The starting design is an 89-residue minibinder set against bacterial phosphoribosylglycinamide formyltransferase 1.

Target: MDGCRWFLERAESSGSSKLRSSDKGSRVKVKVAIAVSGKGRSLENFLASDYPFEVSAVITSNAKAGAVDIARKHDLPLYFFDAKSPDAKGLEAWLKDHAIEWIALAGFLKIFPSLPAYASHVVNIHPALLPSYGGHGMYGMKVHEAIAAAKEAESGATIHFVNECYDEGAIIAQGKVNISSCVSADDIAHRVFELECRLYPAVLSRLVSGELPLPQPMIWQYQE

Starting design: MDEAVLRLTERALRALSKGDTVYVKVENEEGVPARADIYSYSGGRYLAIIEFPGEPEPEEIIIENREDLYRLLKPLKASVIRSSRELRQ

In silico complex, binder last:
């Protein structure tokens, strides 16, 4: 059953004098915005568990992205980013209005604008062990196809800064996965995505606590 | 101008100006209910998405100002507005 029906109207009319358990927090969690262009599987993963941060806003570049449905289901505010007219100041103001502290890109296929108020607070995940298999044109399945063609025994994912003042793209963390038994790029993609689902929340949790990043040139090596 | 729809329009704009997503109870000429979802959009604009049950495609409408929003809400008999901030509390 679609979630766009009358739930909101009925819930409002049923009496709001009751308290609810959503107020368990003793401390206000750091608020994170997730930027996605596609189905939003990473967004769904962030929403599936309780973390020391709160996903509280969504940015998407595509009105038909699955992330729109996910945001509606969870009543998350959503910003539609138009890469042809990026409006960095408008986006920055919108993020501040939602008290966003960190921005995590997860399958965001457009260039993310420079936001001075969020310098060093924008991160991205790439489905390879950077610096290998990075650069222009290396996104999505193209990464896994290249890895499969090279017959690599190992793959992984890398989390890095996007708007770093010193060294844009500085690597924060990596996780490795053995792919010797994978027979196709699709197998590799699946294995890497399972890793990403553990790696990204682990890194975000440590970013909000201040445990990460490590002093350069150190990179946090994620262990199961 | 319909004063009730004008008041809803102003309330929606106040929420939208704060960056909230706005949900509006609407209905078509046949009385079929739906929800109009209004989102922030690059360039200080808004995007309204309306999906009526049984229709194959949602309607997508760019909202550039108060007049655009009023013209959207009036024929759809808009009646109830909620914001994403209100629903998450």
């Amino acid at each position: 059953m679609d979630g766009c029906r009358w739930f909101l109207e009925r819930a409002e009319s049923s009496g709001s004098s009751k308290l609810r358990s959503s107020d368990k927090g003793s401390r206000v969690k750091v608020k994170v915005a997730i930027a996605v262009s596609g189905k939003g599987r990473s967004l769904e993963n962030f929403l599936a568990s309780d973390y020391p941060f709160e996903v509280s806003a969504v940015i998407t570049s595509n009105a038909k992205a699955g992330a729109v449905d996910i945001a509606r289901k969870h009543d998350l505010p959503l910003y539609f980013f138009d890469a042809k007219s990026p409006d960095a100041k408008g986006l920055e103001a919108w993020l501040k209005d939602h008290a966003i502290e960190w921005i995590a890109l997860a399958g965001f296929l457009k260039i993310f604008p420079s936001l001075p108020a969020y310098a060093s607070h924008v991160v991205n995940i790439h489905p390879a062990l950077l610096p290998s298999y990075g650069g222009h044109g290396m996104y999505g399945m193209k990464v896994h196809e290249a890895i499969a063609a090279a017959k690599e025994a190992e793959s992984g994912a890398t989390i890095h800064f996007v708007n770093e003042c010193y060294d844009e793209g500085a690597i924060i963390a990596q996780g490795k996965v053995n792919i010797s038994s994978c027979v196709s790029a699709d197998d590799i993609a699946h294995r890497v995505f399972e890793l990403e689902c553990r790696l990204y929340p682990a890194v975000l949790s440590r970013l909000v606590s201040g445990e990460l990043p490590l002093p350069q040139p150190m990179i946090w090596q994620y262990q199961e | 101008m319909d004063e009730a729809v004008l008041r809803l329009t102003e309330r929606a704009l106040r929420a939208l100006s704060k960056g909230d997503t706005v949900y509006v109870k609407v209905e078509n000429e046949e009385g079929v209910p739906a929800r109009a979802d209004i989102y922030s959009y690059s360039g200080g604009r808004y995007l309204a998405i309306i999906e009526f049950p049984g229709e194959p495609e949602p309607e997508e409408i760019i909202i550039e100002n108060r007049e655009d929003l009023y013209r959207l809400l009036k024929p759809l008999k808009a009646s109830v507005i909620r914001s994403s901030r209100e629903l998450r509390q």

The binder's second strand pairs with a target strand, S40 and S42 forming backbone hydrogen bonds with target F80. Binder Y39, Y41, L47 and I49 gather around the F80 ring. Nearby, binder D37 forms a salt bridge with target R72, the G19 backbone hydrogen-bonds to target W94 and H98, and the C-terminal helix rests on target D75, L76 and P77.

All structures and outcomes here come from computation, not from measured affinities. Each design is compared with the parent sequence, the best one so far.

## Position 20

What does D20P do to a binder loop? Predicted affinity decreases sharply. D20 only grazes target H98, but the proline design cannot be placed reliably on the target. Proline restricts the backbone, so it may distort the loop holding the hydrogen bonds of neighbouring G19 and T21.

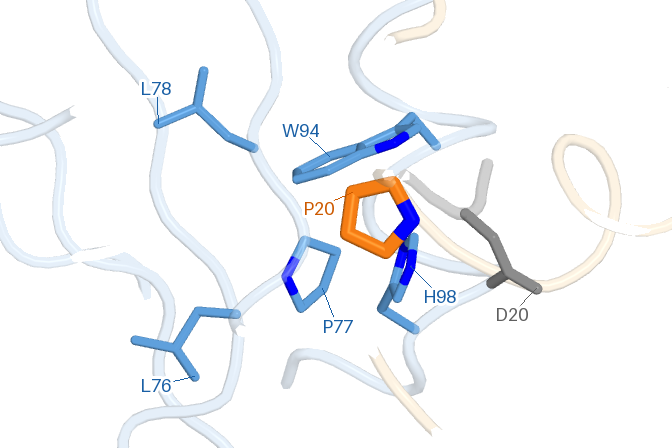
D20P, overlaid on the earlier pose near target L78, W94 and H98, with the old side chain gray, the new one orange and target residues blue. Each close-up shows one of several predicted models, with close polar atoms joined by dashes; the text goes by what most predictions agree on, which may be fewer bonds.

## Position 88

How does R88W fare in the C-terminal helix? Predicted affinity stays about level. Arginine forms a salt bridge with target E54, hydrogen-bonds to the H74 backbone and lies against D75 and L76. Tryptophan keeps no stable contact, while binder R35 gains a backbone hydrogen bond to target R72. The arginine's contacts appear dispensable.

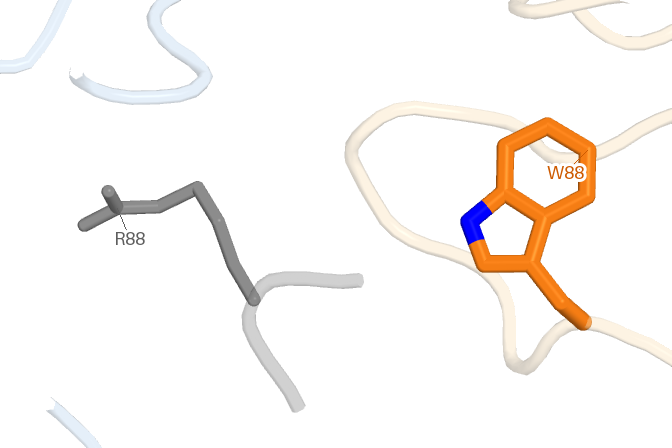
R88W, with the old binder overlaid on the new pose and no target residue near enough to draw.

## Position 47

Does L47M matter on the third strand? It is predicted to be harmless. Both side chains lie against target F80, suggesting that either hydrophobic shape serves. Elsewhere, gains such as a salt bridge from binder R35 to target D75 accompany losses such as T21's hydrogen bond to target L78.

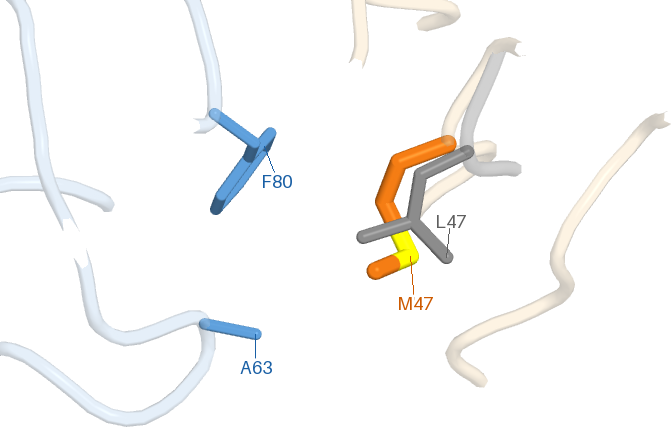
L47M beside target A63 and F80.

## Position 43

What follows when G43N gives a loop glycine a side chain? The modelled interface rates about the same. Asparagine keeps the backbone hydrogen bond to target D87, leans on that residue and adds hydrogen bonds to S85. These may merely replace bonds to water, and binder R85 loses its hydrogen bond to target D97.

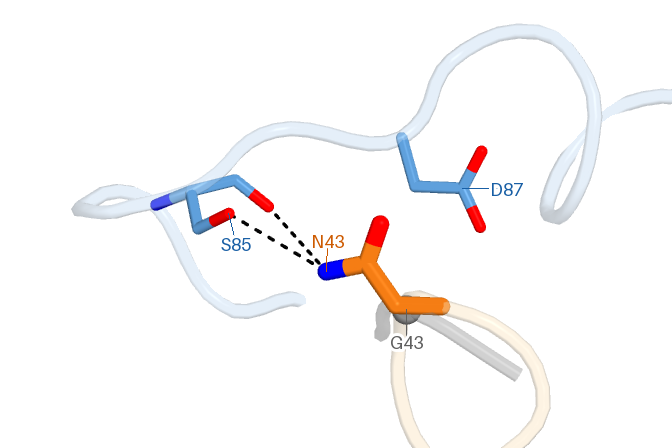
G43N beside target S85 and D87.

## Position 23

What comes of Y23R on the first strand? There is no clear predicted gain or loss. Tyrosine only brushes target D75 and L76, whereas arginine forms a salt bridge with D75. The charges match, but such pairs often earn little when exposed to water.

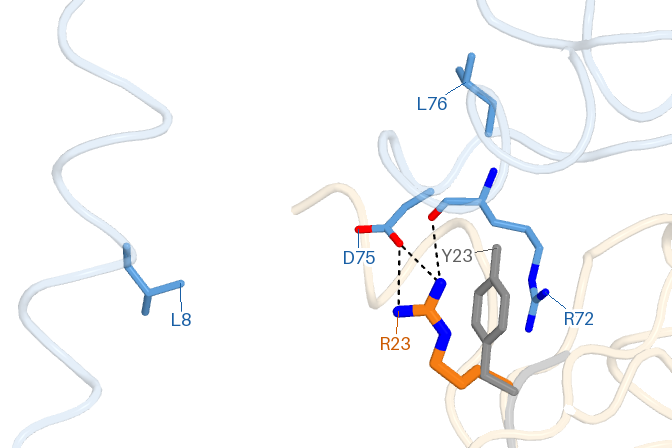
Y23R near target R72, D75 and L76.

## Position 82

How does R82Y affect the fifth strand? It performs like the parent sequence in silico. Arginine has no lasting target contact, while tyrosine meets target F7, and binder Y23, P33 and L87 also touch the target's N-terminal stretch. Contact with that region seems to add little.

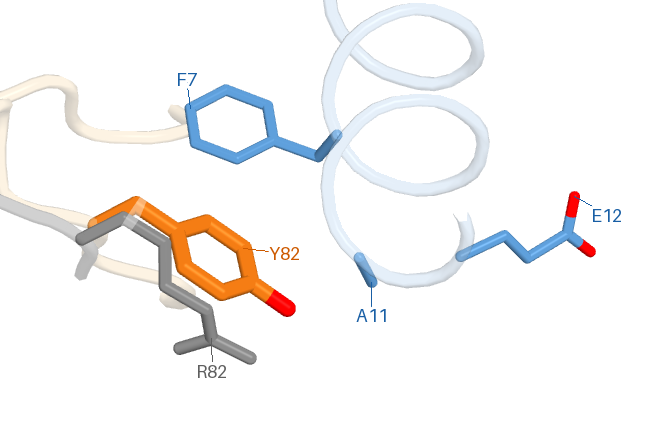
R82Y near target F7, A11 and E12.

## Position 51

What if E51D shortens an acidic side chain on the third strand? Predicted affinity is essentially unchanged. Glutamate only skims target R72 and aspartate makes no stable contact, so there was probably little to lose.

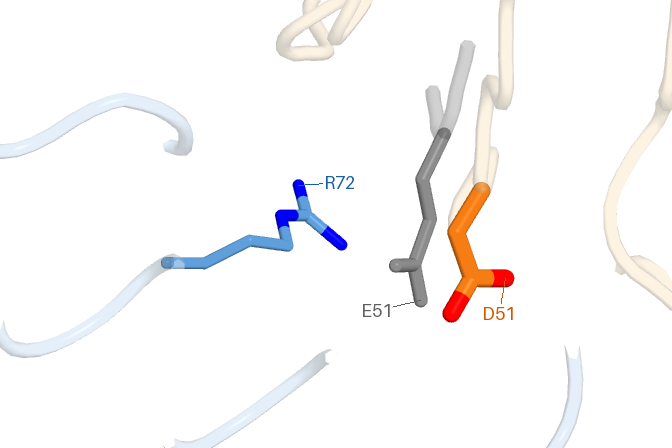
E51D near target R72.

## Positions 21 and 40

What happens with T21W+S40W? The modelled interface deteriorates severely. Loop residue T21 hydrogen-bonds to the target L78 backbone, and S40 sits against target Y79 and W94 while pairing with F80. With both tryptophans, no dependable pose emerges. Their bulk may keep the strands apart, though neither mutation can be blamed individually.

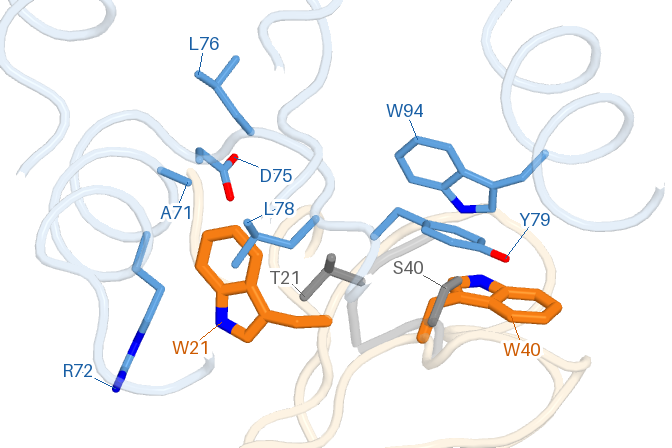
T21W+S40W near target L76, L78, Y79 and W94.

## Position 25

Does K25H register on the first strand? It is predicted to be neutral. Neither lysine nor histidine holds a target contact, which fits that indifference.

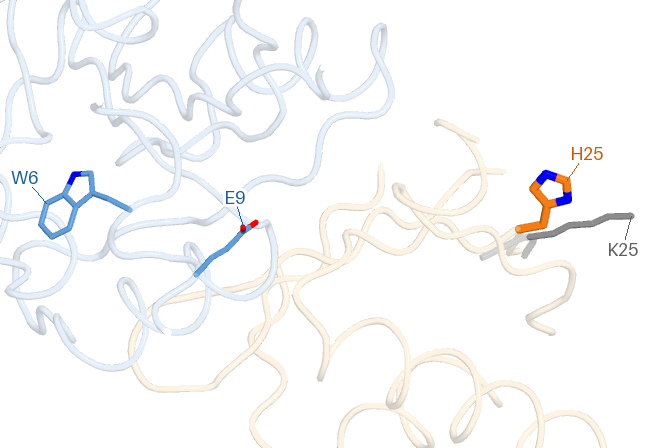
K25H near target W6 and E9.

## Position 41

What does Y41R do within the pairing strand? Predicted affinity hardly moves. Arginine lies against target F80, as tyrosine does, and adds a salt bridge with D82, while binder Y39 gains contact with target R72. Its long hydrocarbon stem may stand in for the ring, with the charge bringing no net benefit.

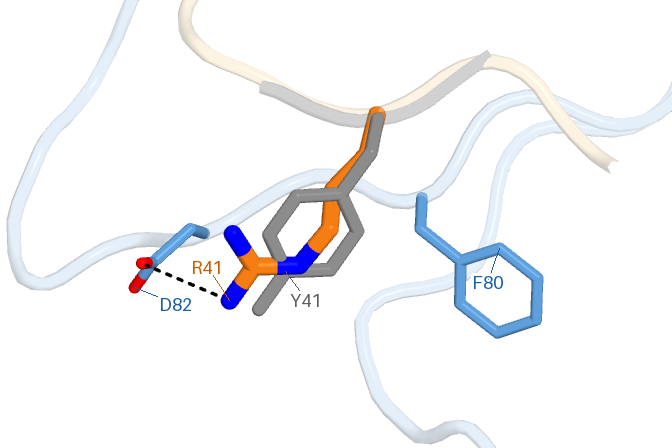
Y41R beside target F80 and D82.

## Position 88 again

Where does R88L leave the design? It finishes about level with the parent sequence in silico. Leucine, like tryptophan, gives up the arginine's contacts with target E54, H74, D75 and L76 and makes no stable replacements. This strengthens the inference that the interface does not depend on position 88.

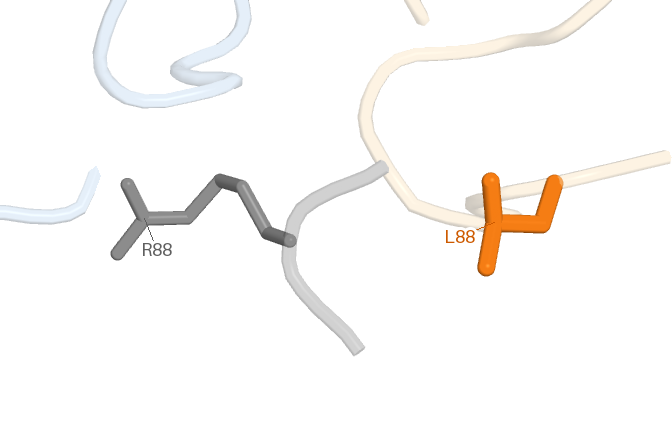
R88L, with the old binder overlaid on the new pose and no target residue within drawing range.

## Position 41 again

What is the effect of removing a hydroxyl with Y41F? Predicted affinity increases, and this design becomes the parent sequence. Phenylalanine retains contact with target F80 and also lies against D82. Since tyrosine and arginine perform alike, a wholly nonpolar side chain may suit this spot better than one with a polar tip.

Binder R45 also gains a salt bridge with target D82, and R85 loses its bond to target D97. Both shifts occur in neutral designs too, so they are unlikely explanations.

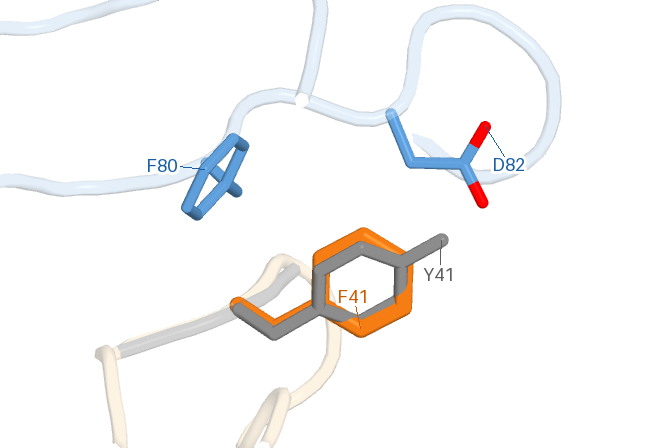
Y41F beside target F80 and D82.

## Position 34

How does A34G play out on the second strand? It outperforms the parent sequence in silico and is carried forward alongside Y41F. Neither alanine nor glycine holds a target contact, so the contacts do not explain the result.

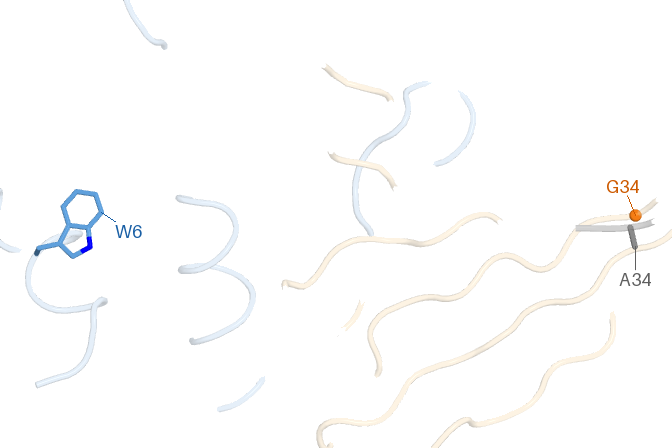
A34G near target W6.

## Positions 40 and 50

What does S40N+I50V bring? The modelled interface improves, and both mutations join the parent sequence. Asparagine preserves serine's packing against target Y79 and W94 and its backbone pairing with F80, but drops the hydrogen bond to W94. Position 50, on the third strand, has no stable target contact before or after. No new contact accounts for the gain, and neither mutation can be credited alone.

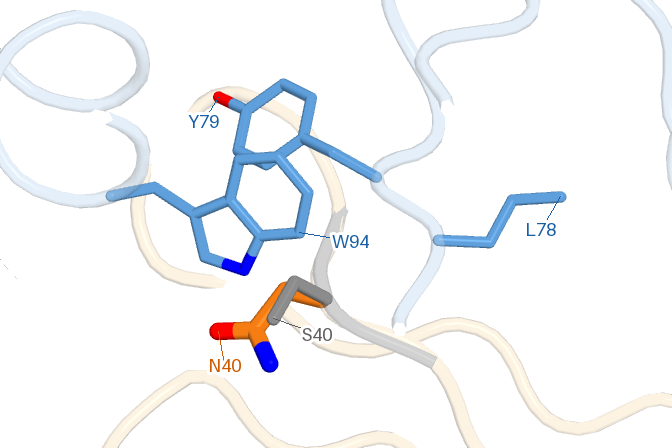
S40N beside target L78, Y79 and W94.

## Position 84

What does S84T do in the C-terminal helix? It is predicted to be helpful and is kept. Serine touches only target P77, whereas threonine lies against D75, L76 and P77. Its extra methyl group plausibly fills a small gap along this target loop.

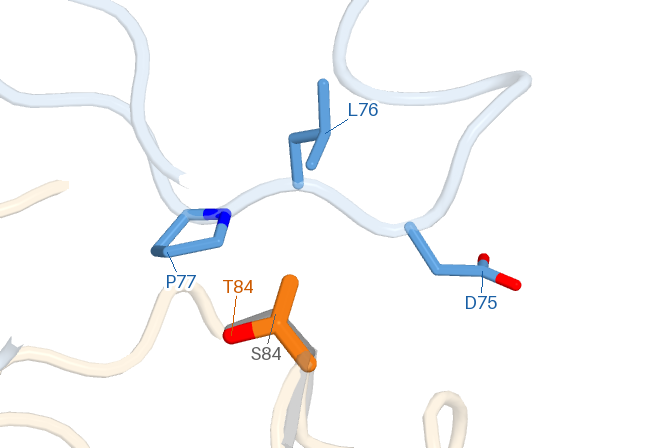
S84T beside target D75, L76 and P77.

## What this target favors

The best design carries A34G+S40N+Y41F+I50V+S84T. It far outperforms the starting design in silico, and its interface is modelled with confidence.

Final design: MDEAVLRLTERALRALSKGDTVYVKVENEEGVPGRADIYNFSGGRYLAIVEFPGEPEPEEIIIENREDLYRLLKPLKASVIRSTRELRQ

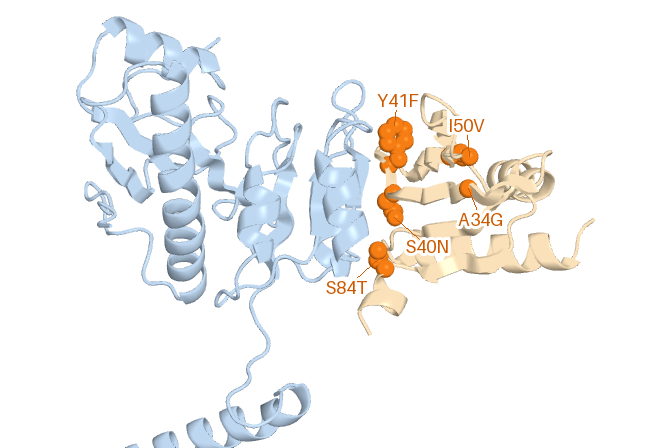
The final complex, with the target pale blue, the binder pale orange and side chains that differ from the start as orange spheres.

The predictions favor a binder strand paired with target F80 through the backbones of positions 40 and 42. Beside the F80 ring they prefer phenylalanine at 41 and accept leucine or methionine at 47. Position 40 accommodates a modest polar side chain against target Y79 and W94, and threonine at 84 suits the target's D75 to P77 loop. Binder D37's salt bridge with target R72 and the hydrogen bonds of G19 and T21 persist in the final model, though none is tested in isolation. Glycine at 34 is favored for reasons that remain unclear.

The predictions argue against proline at 20 and against tryptophans at 21 and 40 together. Added salt bridges from 23 or 41, extra hydrogen bonds from 43 and hydrophobic replacements at 88 bring no clear predicted gain. The models favor preserving the strand pairing and making small adjustments to the packing around it.